Student: How does the starting minibinder sit on its target, the sunflower auxin-responsive protein SAUR50?

Target: MGLIRKSHKQTQALAIKKIIKKCSSFGKNNDDSGLPNDVPKGHFVVYVGERRNRYIVPISCLDHPTFQDLLQRSEEEFGFNHDMGIIIPCQEVDFLSFFSMIA

Starting design: SLEEAERLLRKALMIYQTIYLEVPNFTKEEKKHRRRKSSRRMDAIIAALEAVRAGEGEEEQKLIQEMINAVRRLKNLAIRLLQ

Predicted structure:
Amino acid sequence: MGLIRKSHKQTQALAIKKIIKKCSSFGKNNDDSGLPNDVPKGHFVVYVGERRNRYIVPISCLDHPTFQDLLQRSEEEFGFNHDMGIIIPCQEVDFLSFFSMIA
Amino acid sequence: SLEEAERLLRKALMIYQTIYLEVPNFTKEEKKHRRRKSSRRMDAIIAALEAVRAGEGEEEQKLIQEMINAVRRLKNLAIRLLQ
Repeated sequence: MGLIRKSHKQTQALAIKKIIKKCSSFGKNNDDSGLPNDVPKGHFVVYVGERRNRYIVPISCLDHPTFQDLLQRSEEEFGFNHDMGIIIPCQEVDFLSFFSMIA
Repeated sequence: SLEEAERLLRKALMIYQTIYLEVPNFTKEEKKHRRRKSSRRMDAIIAALEAVRAGEGEEEQKLIQEMINAVRRLKNLAIRLLQ
């Protein structure tokens, strides 16, 4: 396991190259794998908090500044490769308070 | 820095993936709105990456150029999805 070690710089470069490679794979003929079929029209899925509670939220949330900030924080914390969906790094109670306010 | 460039690339990826997941649910008006908004956001990311690239050493510049190319690809794909 530990006979070969990568430098910290090489680890960052490898992570970046992995993201670039994923971007290059989009738009090819079979890029439509794994999308959920049970999401109602006008909605998308997020996973909230440490328990990853699954919520189906309306598209209108994308226009709200607080939700845009949550998406920015999600990107910063959970990074590339969103194959598992969007993870929102806030407590579930805070998410529900936000959703109640805009609903 | 290379950390800043990575953050910008991840932001572009998030923009594309969000559009990809939602496009089946967009109306014609939503597609028009999102197309214009996403194009502006992707162009801003490209400009920011170009600025970061100019401040880096030669090896990092090559990697950041690959990131710029990837964001351009994501922009074009998002435009196609939103047509």

Tutor: It has no reliable predicted placement. Every structure and outcome here is computed, with no binding measured.

Student: Could you tell me whether M14N improves affinity?

Tutor: No, predicted affinity is steady. Binder Met14, in helix 1, becomes polar asparagine, and neither version is placed well enough to assign contacts.

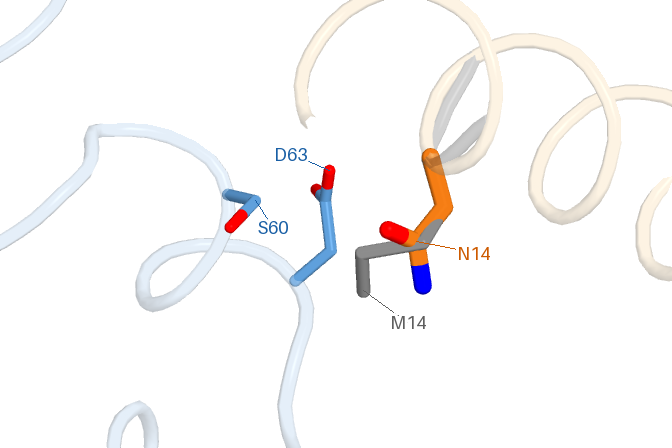
M14N near target Ser60 and Asp63, old binder overlaid on the new pose, with the old side chain gray, the new orange and target residues blue. The close-ups each come from a single predicted structure, whose polar contacts are dashed; the text counts only contacts that most of the models share.

Student: What is the net effect of E6W/N25G?

Tutor: A predicted loss in binding. Helix 1 gains a bulky ring and a flexible glycine, but the pose remains uncertain, leaving the loss unexplained.

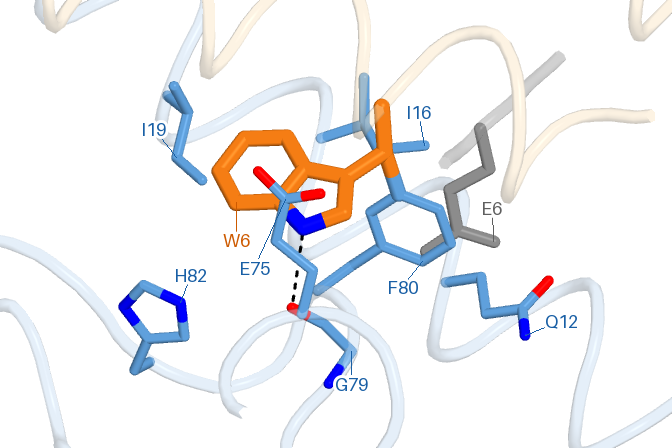
E6W with target residues including Ile16, Ile19 and Phe80.

Student: Judge the R7Y mutant: does binding drop?

Tutor: No, it is predicted to hold steady. Trading a positive charge for an aromatic ring in helix 1 leaves the placement unresolved.

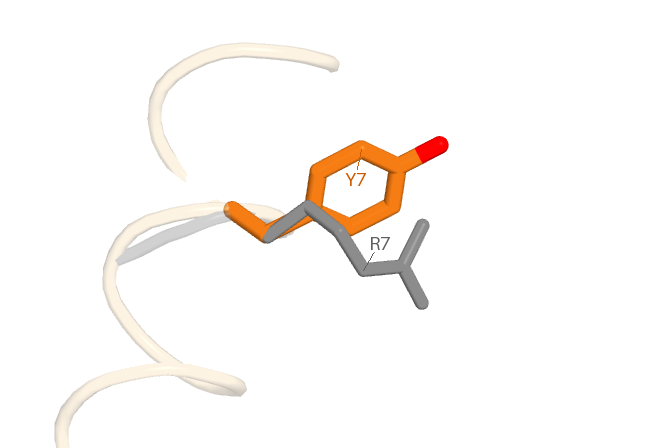
R7Y, old binder overlaid on the new pose, with no target residue close enough to draw.

Student: Does R10F improve affinity?

Tutor: No, predicted affinity drops. Another helix 1 arginine turns aromatic, with no dependable contacts to say why it matters. The start remains the running best.

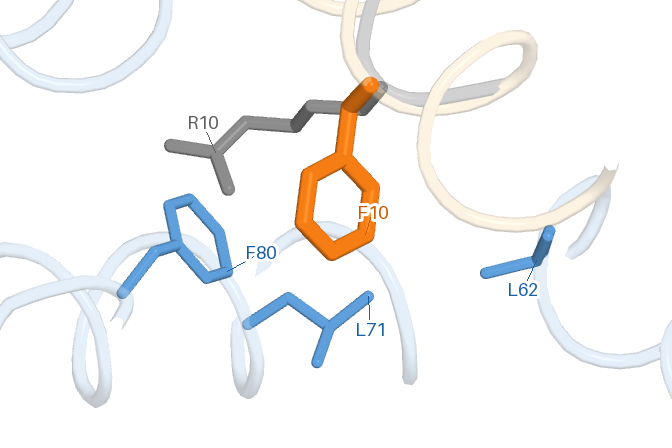
R10F near target Leu62, Leu71 and Phe80, old binder overlaid on the new pose.

Student: What is the net effect of E22L/E66A/M67A?

Tutor: A large predicted gain, making this the running best. A pose emerges, with binder Leu22 in helix 1 nestled against target Phe44, Leu62 and Ile86. That hydrophobic patch plausibly suits leucine better than charged glutamate. In helix 3, binder Ala66 grazes target Ile20, and Ala67 grazes target Ile16 and Ile20. Their smallness may let the helix approach, but no mutation can be credited alone.

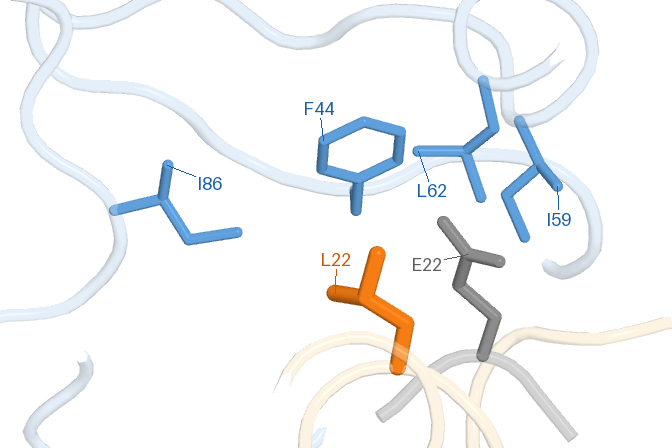
E22L with target Phe44, Ile59, Leu62 and Ile86.

Student: Judge E3K/E30N: does binding drop?

Tutor: No, predicted binding climbs, and both mutations carry forward. Binder Glu3 rests against target Gln12, whereas Lys3 hydrogen-bonds to it through the backbone. Binder position 30, in helix 2, touches target Ile59 either way. Elsewhere, binder Leu22 reaches target Ile59 and binder Arg10 meets target Glu75, though hydrogen bonds to target Asp32 and Asn37 disappear. The added packing may outweigh those losses.

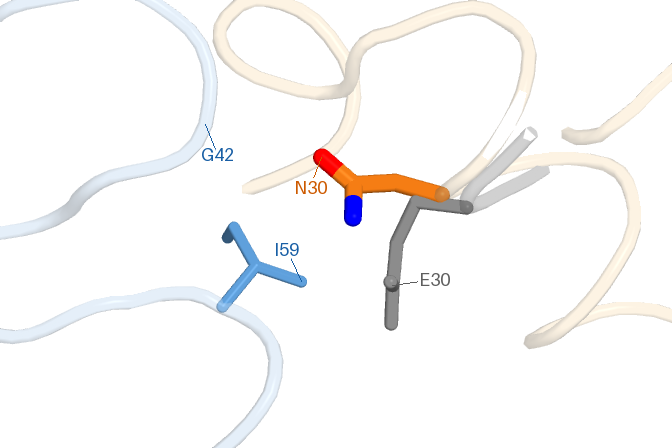
E30N with target Gly42 and Ile59.

Student: Does P24W improve affinity?

Tutor: No, modelled affinity is steady, so binder Pro24 stays. It touches target Leu35, and tryptophan extends that to Gly34 and Pro36, keeping the backbone hydrogen bond to target Lys41. Binder Leu21 loses target Ile86, however, so gains and losses may cancel.

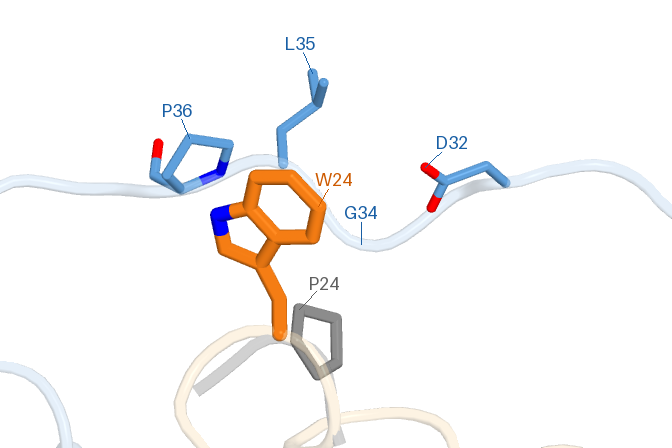
P24W with target Asp32, Gly34, Leu35 and Pro36.

Student: What is the net effect of K11R/N30E/R73K on the running best?

Tutor: A net loss in predicted binding. Binder Lys11 only brushes target Gln72, while Arg11 bonds to the backbone of target Gln68 and forms a salt bridge with Asp69. Binder Glu30 still touches target Ile59, and binder Lys73, like arginine, bonds to the backbone of target Cys23 and Phe26, adding Ser24. Packing on target Glu75 and Phe26 thins elsewhere, perhaps costing more than the new polar bonds repay.

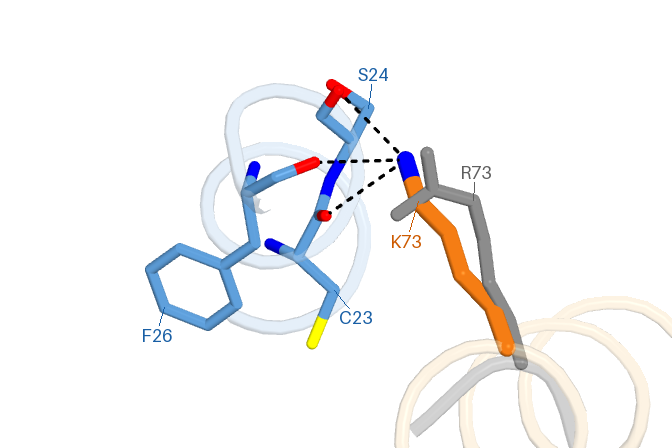
R73K with target Cys23, Ser24 and Phe26.

Student: Judge L22Y/E60W: does binding drop?

Tutor: Yes, it is predicted to drop. Binder Tyr22 keeps target Phe44 and Ile86 and adds Leu35 and backbone hydrogen bonds, but gives up leucine's contacts with target Ile59 and Leu62. Binder Trp60 replaces a salt bridge to target Lys9 with packing against Lys9 and Ala13. Either exchange could be responsible.

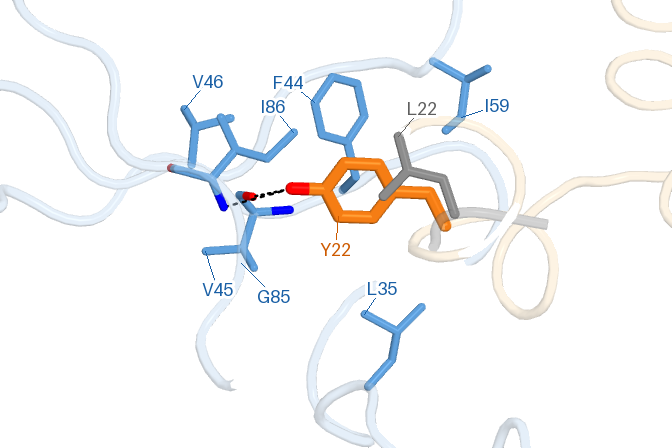
L22Y with target residues including Phe44, Val45, Ile59 and Ile86.

Student: Could you tell me whether L13K/F26Y/A70W improves affinity?

Tutor: No, predicted affinity drops. Binder Leu13 lies against target Phe26; Lys13 instead touches target Cys23 and pairs with Glu75, close to the like charge of target Lys22. Binder Arg10 loses its own bridge to that glutamate. Binder Tyr26 keeps target Ile59, and binder Trp70 spreads from target Cys23 to Ile19 and Ile20. Repulsion or crowding may contribute.

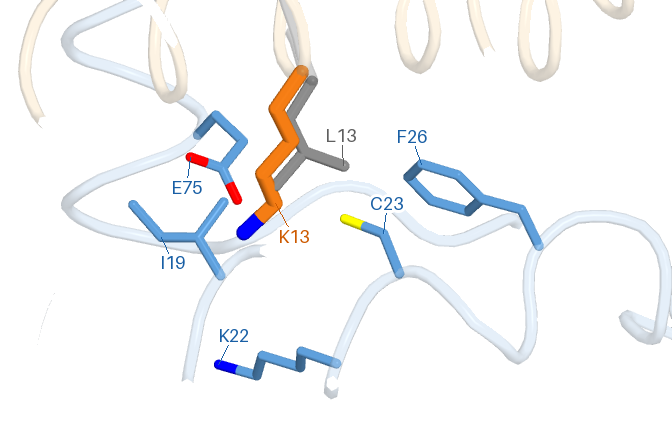
L13K with target Ile19, Lys22, Cys23, Phe26 and Glu75.

Student: What is the net effect of F26Q/L63W?

Tutor: A large predicted loss, and the placement becomes unreliable. In the running best, binder Phe26, in a loop, covers target Ile59, and binder Leu63 fits against target Ala13, Ile16 and Lys17. Glutamine may be too polar for the first site, or tryptophan too bulky for the second.

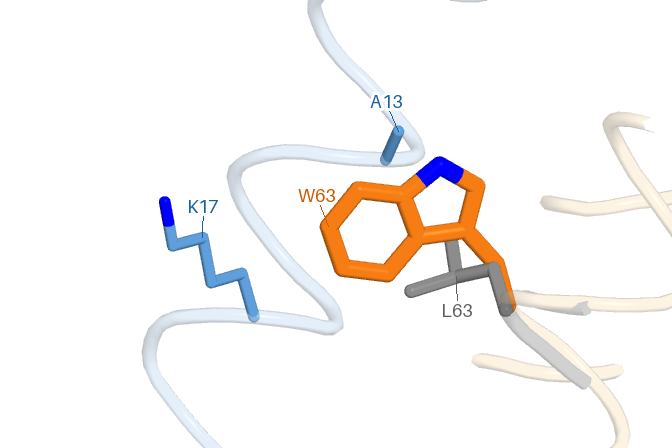
L63W near target Ala13 and Lys17, old binder overlaid on the new pose.

Student: Judge K3S/L13E/F26Y: does binding drop?

Tutor: No, predicted binding holds, and the running best stands. Binder Ser3 loses the hydrogen bond to target Gln12, while binder Tyr26 retains target Ile59. Binder Glu13 keeps leucine's contact with target Phe26 and forms a salt bridge with Lys22. That may offset its nearness to negative target Glu75, which again loses its bridge to binder Arg10.

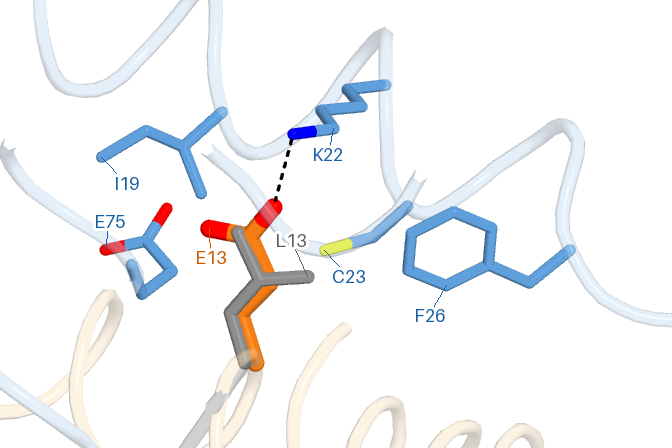
L13E with target Ile19, Lys22, Cys23, Phe26 and Glu75.

Student: Does R10N/L13H/F26D improve affinity?

Tutor: No, predicted affinity falls sharply, and no trustworthy pose remains. Beforehand, binder Arg10 engages target Ile19 and Glu75, binder Leu13 meets target Phe26, and binder Phe26 meets target Ile59. The replacements probably sacrifice a salt bridge and hydrophobic packing together, though their shares cannot be separated.

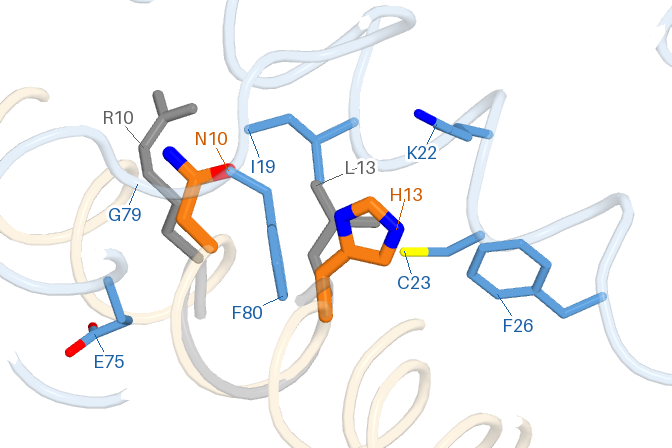
L13H and R10N with target residues including Ile19, Phe26 and Glu75.

Student: What is the net effect of E60W alone?

Tutor: No net effect is predicted, so binder Glu60 stays. Tryptophan lies along target Lys9, Gln10 and Ala13, perhaps compensating for the lost salt bridge. This points to L22Y as the likelier liability in L22Y/E60W.

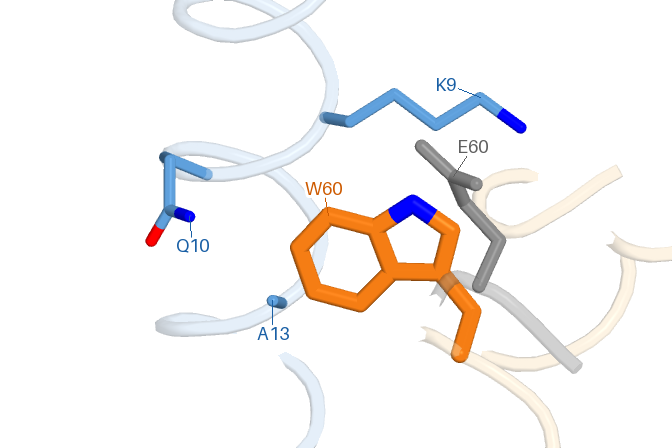
E60W with target Lys9, Gln10 and Ala13.

Student: Judge R34N: does binding drop?

Tutor: No, predicted binding climbs slightly, and the mutation is kept. Binder Arg34, in helix 2, leans on target Leu62 and pairs with Asp63; Asn34 only skims target Ile59 and Leu62. Binder Lys37 now takes over the salt bridge, and binder Phe26 reaches target Leu62, so the shorter side chain may make room for its neighbours.

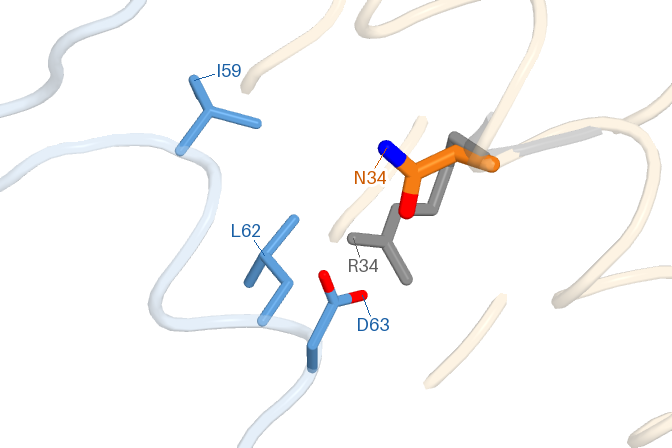
R34N with target Ile59, Leu62 and Asp63.

Student: Which design is best overall?

Tutor: The E3K/E22L/E30N/R34N/E66A/M67A mutant. It is predicted to bind far better than the start, with moderate confidence in its interface.

Final design: SLKEAERLLRKALMIYQTIYLLVPNFTKENKKHNRRKSSRRMDAIIAALEAVRAGEGEEEQKLIQAAINAVRRLKNLAIRLLQ

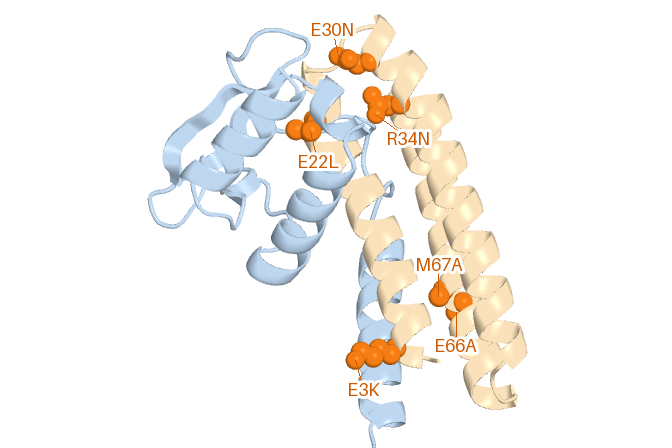
The final complex, target pale blue and binder pale orange, with side chains that differ from the start as orange spheres.

Student: What does this target want from a binder?

Tutor: The predictions favor covering two hydrophobic areas. Target Phe44, Ile59, Leu62 and Ile86 take leucine at binder position 22, supported by Leu21 and an aromatic ring at 26. Target Ile16, Ile19, Cys23 and Phe26 take binder leucines 9, 13, 63, 74 and 77, with small alanines nearby at 66, 67 and 70.

Around these, they favor polar partners: binder Asn25 and Arg73 bonding to the target backbone, binder Lys37 pairing with target Asp63, and short, neutral asparagines at binder positions 30 and 34. Binder positions 24 and 60 tolerate tryptophan without benefit.

They suggest keeping binder Arg10 and avoiding glutamate or tyrosine at 22, glutamine or aspartate at 26, lysine or histidine at 13, and tryptophan at 63 or 70, although these warnings rest on mutants with several changes at once.